# Mutations in a minibinder against a PemK/MazF family toxin

The target is a type II toxin-antitoxin system PemK/MazF family toxin from Luteibacter.

Target sequence: MGLRSRIRPGMVLVCEFPPQDQIRTGEMTKVRPVVVVNRRMSSRPGLVNVIPISMTPPRVLAPWHVAVPATAMPAGWREKPGTRWAKCDMVATVSIERLRASTRHSRVPVSFVTPETLCAIRTALGYLFEIV

Starting minibinder: GLSEKEQDKMVEELQRAMRLLAGLGGEALNEIYNYILTYGDDSEEARKIYEKLKKLAEKVAKKKLSEEEREEIRKELRELAEEVKKAIKELQ

Predicted structure:
Amino acid sequence: MGLRSRIRPGMVLVCEFPPQDQIRTGEMTKVRPVVVVNRRMSSRPGLVNVIPISMTPPRVLAPWHVAVPATAMPAGWREKPGTRWAKCDMVATVSIERLRASTRHSRVPVSFVTPETLCAIRTALGYLFEIV
Amino acid sequence: GLSEKEQDKMVEELQRAMRLLAGLGGEALNEIYNYILTYGDDSEEARKIYEKLKKLAEKVAKKKLSEEEREEIRKELRELAEEVKKAIKELQ
Repeated sequence: MGLRSRIRPGMVLVCEFPPQDQIRTGEMTKVRPVVVVNRRMSSRPGLVNVIPISMTPPRVLAPWHVAVPATAMPAGWREKPGTRWAKCDMVATVSIERLRASTRHSRVPVSFVTPETLCAIRTALGYLFEIV
Repeated sequence: GLSEKEQDKMVEELQRAMRLLAGLGGEALNEIYNYILTYGDDSEEARKIYEKLKKLAEKVAKKKLSEEEREEIRKELRELAEEVKKAIKELQ
């Protein structure tokens, strides 16, 4: 159903991005895992900033591409071999209503990236936003 | 549950504990981390597990540990992860 815990930075959730016919070229689409990158915003409590995770390798590796261990993926998203990439250049603000845990049939704890990986993602965003 | 300020402090201290225990806990440490972050706001049992993890992190922070002492910490982390697995089963 919905999330059983508060949204926190480092959470790895499943995001329902708009279907292909409702986006412009280059925007994120389809159902994908994401990393939450900020705490809940009191000014906009229904919105959250997320980074999509993809197994498609970057064509040109840049400072805003972060490898994420497969073990940080939600249940059902870990089985395929290959590197997972947090693509920080695709950071998006989404409604919390687009986010869910991977399964609602289990009380398995929500997956989080490690503090080290979250720090790497924040550093990558710093490069993107030109503050490092 | 915890107030927002108390939650923020727990998360900050938990992240510090994770950094101190890096390299000692492997998969066990990740299981404990996910459990506390998911349930620590509202579960006294999760908060007790969090306090145990903090005590292990304090041991690492206070001095450079021998290999024997580090192996004991690894054993305690595995035992704590088993406690987490039991706690999760009782939720279902």

All structures and mutational effects described here come from computation, and none has been measured experimentally.

## Binder helix 2 and its surroundings

For the N30Q mutant, the predicted strength of binding grows relative to the starting design. N30, in binder helix 2, only grazes target T114, whereas Q30 hydrogen-bonds to the backbone of target F112. The extra methylene probably brings the amide within reach of that backbone. This mutant becomes the baseline, the best design so far, on which subsequent mutations are made.

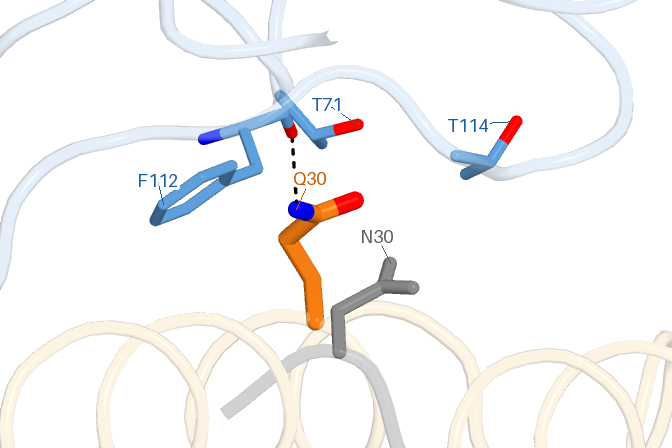
N30Q near target T71, F112 and T114, with the old side chain in gray, the new one in orange and target residues in blue. These views use one predicted model apiece and draw its polar contacts as dashes; the description keeps to bonds found in a majority of the models.

Carrying L37M/Y50F, the binder forms a modelled interaction with the target that is stronger than that of the baseline. M37, in helix 2, retains the leucine's contact with target F112 but not its backbone hydrogen bond to target R8, which instead bonds to binder Q7. Position 50, in helix 3, has no persistent target contact with either ring. Flexible methionine may fit the F112 ring better, but the two mutations cannot be separated. Both are kept.

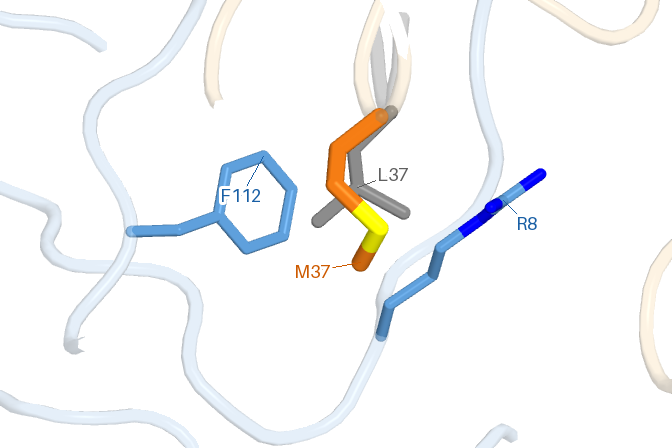
L37M beside target R8 and F112.

With D42E, the predicted association of the binder with the target seems to hold. Neither acid at this helix 2 position engages the target consistently, and a new hydrogen bond from binder Y39 to the backbone of target S106 brings no evident advantage. The baseline keeps D42.

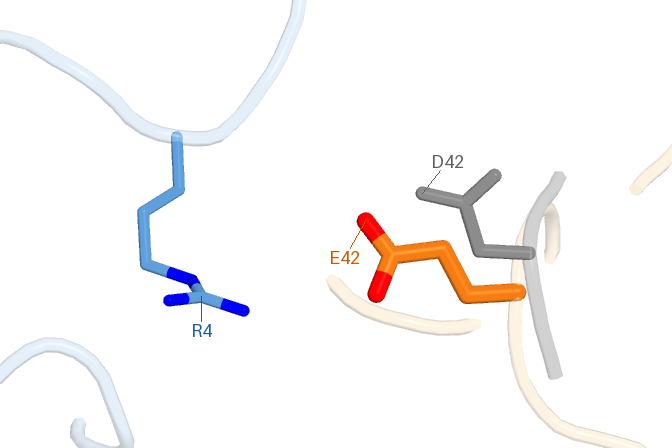
D42E near target R4.

For the L29K mutant, the computed strength of binding grows. L29, in helix 2, makes no lasting target contact, while K29 brushes target E116, a complementary charge. Binder helix 1 also changes partners: E4 trades a salt bridge with target R39 for contact with target R6, and Q7 leaves target R8 to touch target G2 and hydrogen-bond to the backbone of target M1. The gain may reflect this rearrangement as much as the weak lysine contact. L29K joins the baseline.

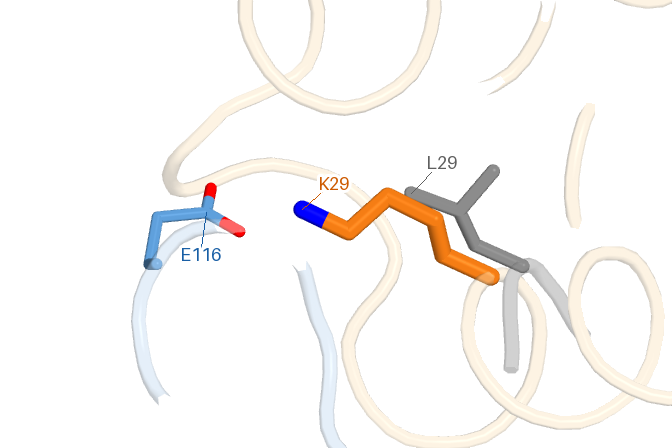
L29K near target E116.

Carrying E27L/K89D, the binder is predicted to interact far more weakly than the baseline does. L27, in helix 2, still rests against target T71, while D89, in helix 4, loses the lysine's marginal contact with target R107. Binder E4 also disengages from target R6, and binder Q7 from target M1 and G2. Removing the charge at 27 or reversing it at 89 could be responsible, and neither mutation is kept.

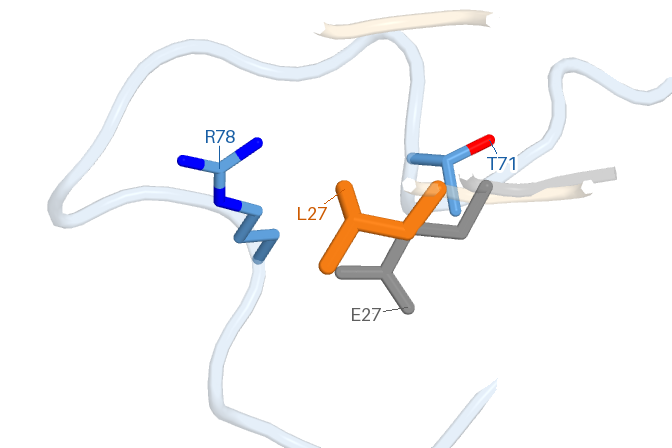
E27L with target T71 and R78.

## Binder helix 1 and the middle of helix 2

With R16E, the modelled association seems to deteriorate. Neither residue at this helix 1 position contacts the target reliably, and the only change noted elsewhere is an added hydrogen bond from binder Q7 to target R8. The contacts do not explain the decline, and the baseline keeps R16.

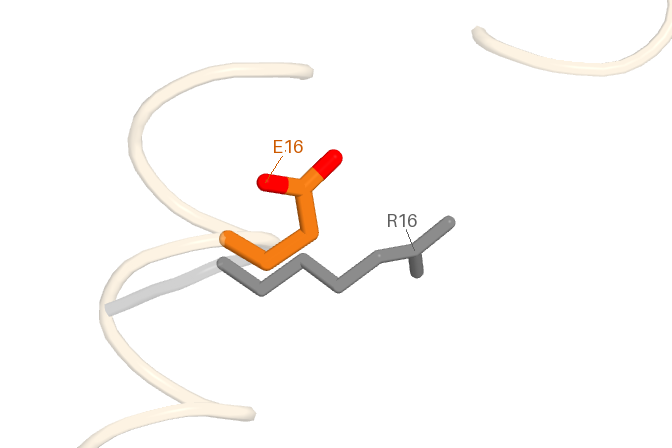
R16E, with no target residue close enough to be drawn.

For the Q30D/N34Y mutant, the predicted strength of binding shrinks sharply. In the baseline, both helix 2 amides hydrogen-bond to the backbone of target F112; Q30 also lies against target T71 and A72, and N34 against target V110 and S111. The mutant cannot be placed on the target with confidence, so its contacts are unknown. Aspartate is shorter and lacks an amide donor, and tyrosine is much bulkier, so either could disrupt this backbone recognition. The pair is discarded.

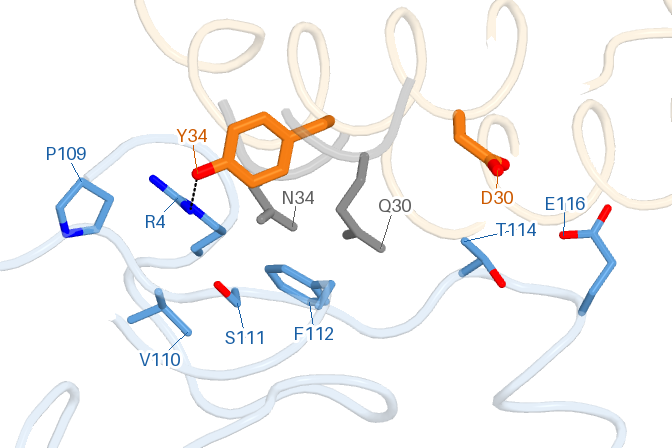
Q30D/N34Y with target V110, S111, F112 and T114.

Carrying K29N/M37L/T38L, the binder forms a computed interaction far weaker than that of the baseline, and no reliable binding arrangement emerges. These helix 2 mutations remove the lysine near target E116, the methionine against target F112, and a threonine that touches target R4 and P109 and hydrogen-bonds to the backbone of target V110. Leucine at 37 was tolerated in earlier designs, so losing the small hydroxyl-bearing residue at 38 is a plausible, though unisolated, cause. The baseline stands.

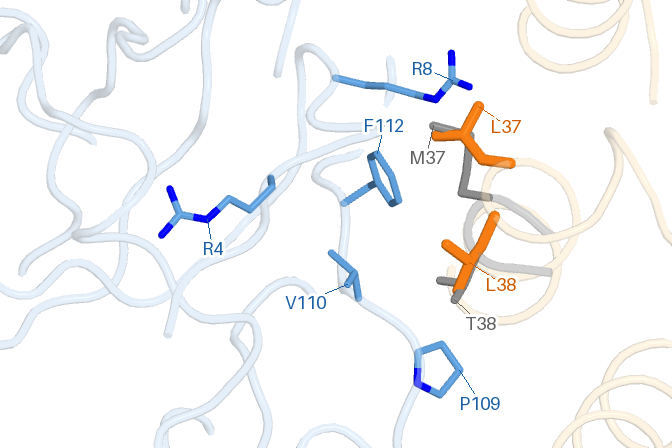
M37L/T38L with target R4, R8, P109, V110 and F112.

With D8E/M10Y/D41I, the predicted association seems to deteriorate markedly. In helix 1, the salt bridge from position 8 switches from target R6 to target R39, and Y10 loses the methionine's contact with target L3. In helix 2, D41 touches target L3 and hydrogen-bonds to its backbone, whereas I41, whose side chain cannot hydrogen-bond, merely skims target R8. Binder E4 and Q7 also lose contacts with the target's N-terminal segment. Release of that segment probably underlies the decline, and none of the mutations is retained.

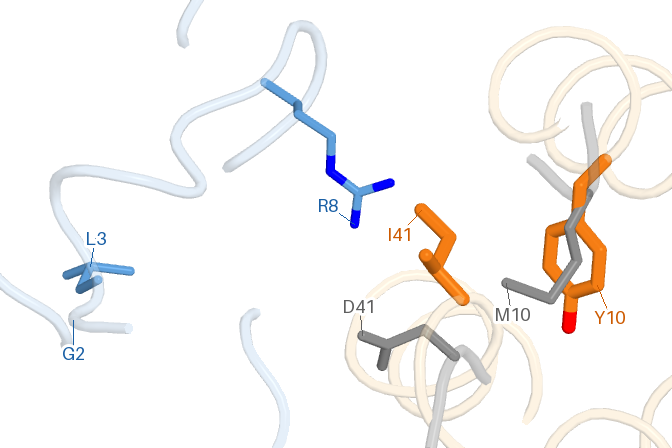
M10Y/D41I with target G2, L3 and R8.

## Binder helices 2 and 4

For the E27K mutant, the modelled strength of binding shrinks greatly. K27 loses the glutamate's contact with target T71, and nearby binder Q30 separates from target A72. Binder Q7 gives up target M1 and L3 and gains a hydrogen bond to target R8. Together with E27L/K89D, this suggests that the negative charge at 27 matters, perhaps because the target is rich in arginine, although no salt bridge from E27 is seen. E27 stays.

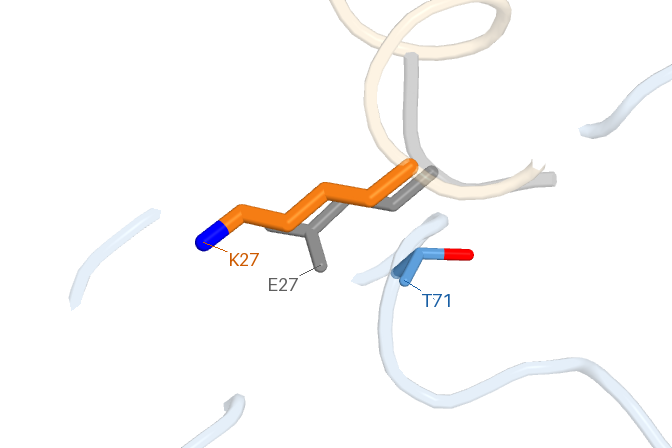
E27K near target T71.

Carrying T38S, the binder forms a predicted interaction that is weaker than that of the baseline. Serine preserves the hydrogen bond to the backbone of target V110 and the contact with target P109, but no longer touches target R4. Binder Q7 loses target G2, and binder M37 loses a backbone hydrogen bond to target R8 that had returned in the baseline. New helix 1 contacts with target R6 and R8 do not compensate. Threonine's methyl group apparently contributes packing that the hydroxyl alone cannot, and T38 is retained.

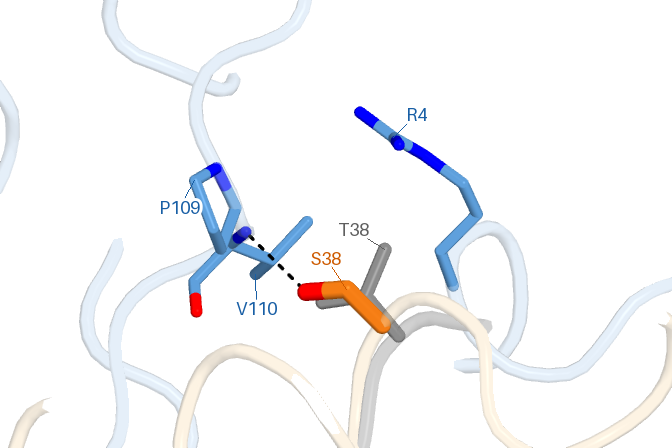
T38S with target R4, P109 and V110.

With Q30Y/I88V, the computed association seems to deteriorate severely, leaving the binder's placement uncertain. Q30Y substitutes a large, rigid ring for the amide that bonds to the backbone of target F112. I88V shortens a helix 4 side chain that lies against target R107 and P109. The change at 30 is chemically the more drastic and so the likelier cause, but this pair cannot establish that. Neither is adopted.

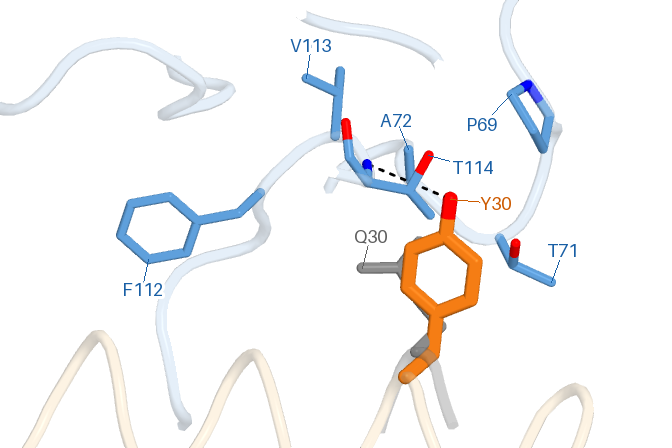
Q30Y with target T71, A72, F112 and T114.

For the M18L/Q30T/M37I mutant, the predicted strength of binding shrinks steeply, again without a trustworthy model of the complex. In the baseline, M18 in helix 1 contacts target P115, while Q30 and M37 meet target F112. The replacements are all branched and shorter, and threonine probably cannot span the distance to the F112 backbone. Every replacement of Q30 has accompanied a large predicted loss, though always alongside other mutations. The baseline is unchanged.

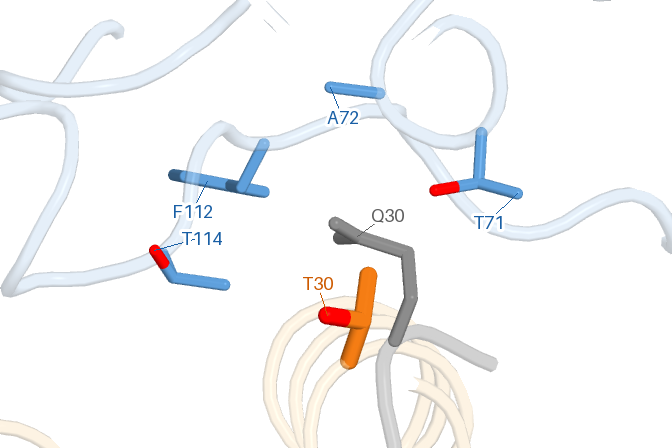
Q30T with target T71, A72, F112 and T114.

## The target's N-terminal segment and the loop around P109

Carrying Q7R/M18L, the binder is expected to interact more weakly than the baseline does. Q7 hydrogen-bonds to target R6 and the backbone of target M1 and touches target G2 and L3, whereas R7 makes only glancing contact with target R8. L18 scarcely reaches target P115. Binder E4 moves from target R6 to a salt bridge with target R39, binder D8 loses R6, and binder T38 loses target R4. Arginine may be unwelcome among these positive charges, though M18L could also contribute. Both mutations are dropped.

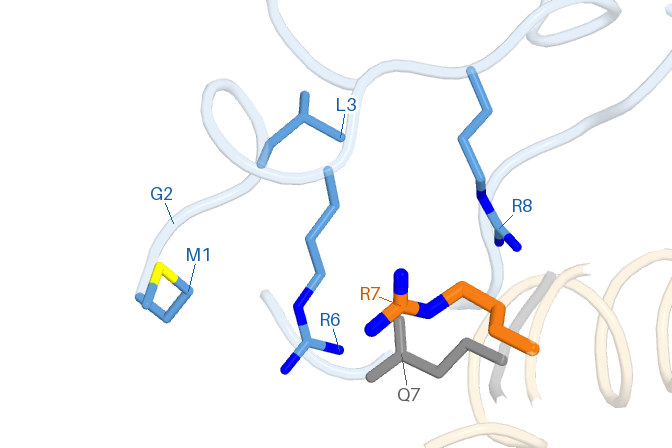
Q7R with target M1, G2, L3, R6 and R8.

With M37R/T38N/L91N, the modelled association seems to deteriorate substantially. R37 still touches target F112 but lacks the backbone hydrogen bond to target R8. N38 keeps target P109 and the bond to target V110 but, like serine, loses target R4. N91, in helix 4, abandons the leucine's contact with target R107. Binder Q7 releases target M1, G2 and R6. Gains around target T114 and E116, including a salt bridge from binder K29 to E116, apparently cannot offset these losses, and the mutant is set aside.

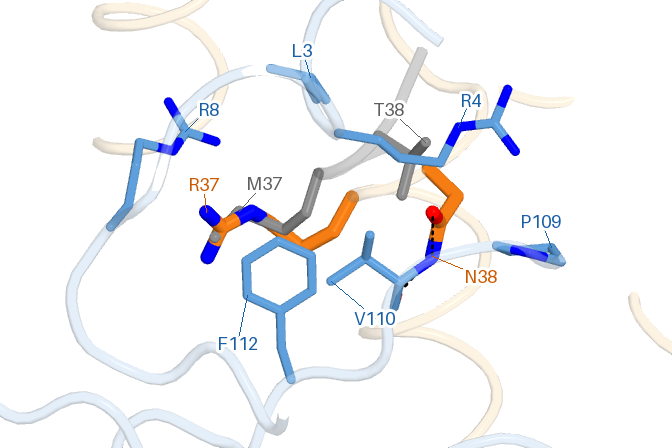
M37R/T38N with target R4, R8, P109, V110 and F112.

For the E4M/Q7Y mutant, the predicted strength of binding shrinks drastically. M4 leaves target R6 and only just meets target R39. Y7 lies against target R8 and hydrogen-bonds to it, replacing the glutamine's contacts with target M1, G2, L3 and R6. Binder D41 takes over the salt bridge with R6 from binder D8, while binder Q30 and T38 lose target A72 and R4, respectively. As with Q7R/M18L, contact with R8 seems a poor substitute for holding the target's N-terminus. The baseline keeps E4 and Q7.

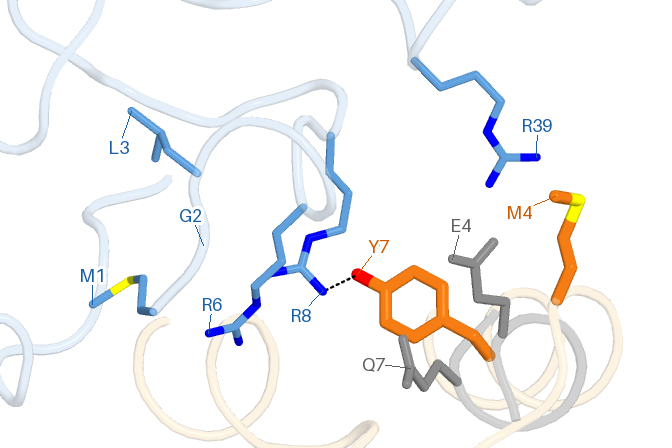
E4M/Q7Y with target M1, G2, L3, R6, R8 and R39.

Carrying R16E/D42E/I88V, the binder forms a computed interaction that is stronger than that of the baseline. E16 stays clear of the target. E42 forms a salt bridge with target R4 that D42 did not make, while binder Y39 loses its hydrogen bond to that arginine. V88 keeps target P109 but relinquishes target R107. The salt bridge is a plausible source of the gain, yet D42E alone was neutral on an earlier baseline and R16E alone was unfavorable. The benefit therefore appears to depend on context and cannot be assigned to one mutation. All three are kept.

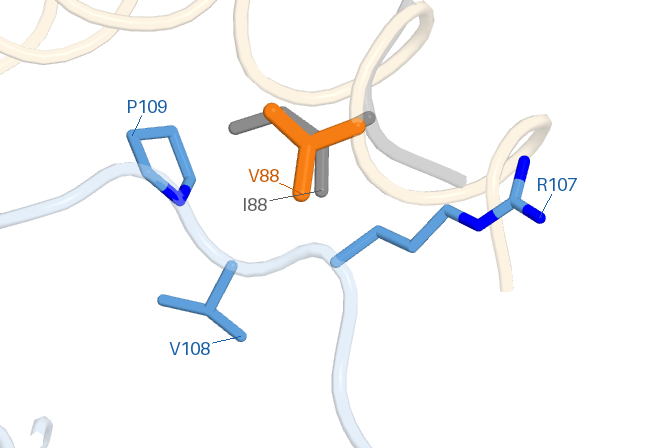
I88V with target R107, V108 and P109.

## The interface as a whole

The best design is R16E/L29K/N30Q/L37M/D42E/Y50F/I88V. Its interface is modelled with confidence, and it is predicted to bind far better than the starting design.

Final minibinder: GLSEKEQDKMVEELQEAMRLLAGLGGEAKQEIYNYIMTYGDESEEARKIFEKLKKLAEKVAKKKLSEEEREEIRKELRELAEEVKKAVKELQ

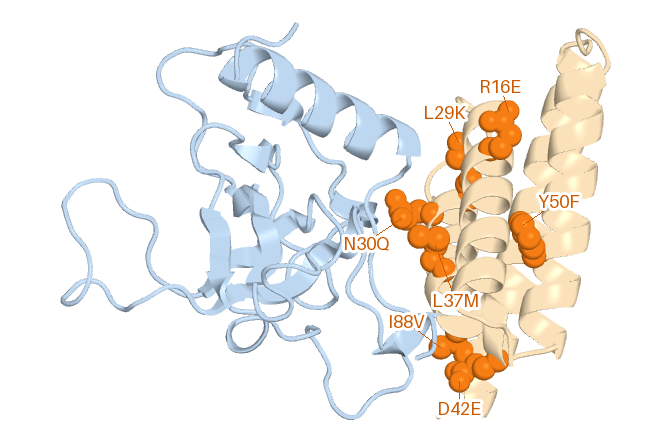
The whole final complex, with the target in pale blue, the binder in pale orange and side chains that differ from the start as orange spheres.

The predictions favor a helix 2 that hydrogen-bonds to the exposed backbone of the target's loop from R107 to F112. This calls for amides at binder positions 30 and 34, with glutamine's reach at 30, threonine at 38 and tyrosine at 39. Nonpolar surfaces surround these bonds: binder M37 and Y33 cover target F112, binder M18 and Y33 meet target P115, binder Y35 and V88 meet target P109, and binder L91 lies against target R107.

At the target's basic N-terminal segment, the models favor a neutral amide at binder position 7 and acids at 4, 8, 41 and, in the final combination, 42. On the other side of the interface, they prefer glutamate at 27, beside target T71, and lysine over leucine at 29, near target E116.

The predictions argue most directly against a positive charge at 27 and against trimming threonine 38 to serine. Evidence from combined mutations also discourages short or aromatic residues at 30, bulky residues at 7 or 34, and a hydrophobic residue at 41. New contacts are not expected to help when they come at the cost of the hold on the target's N-terminus.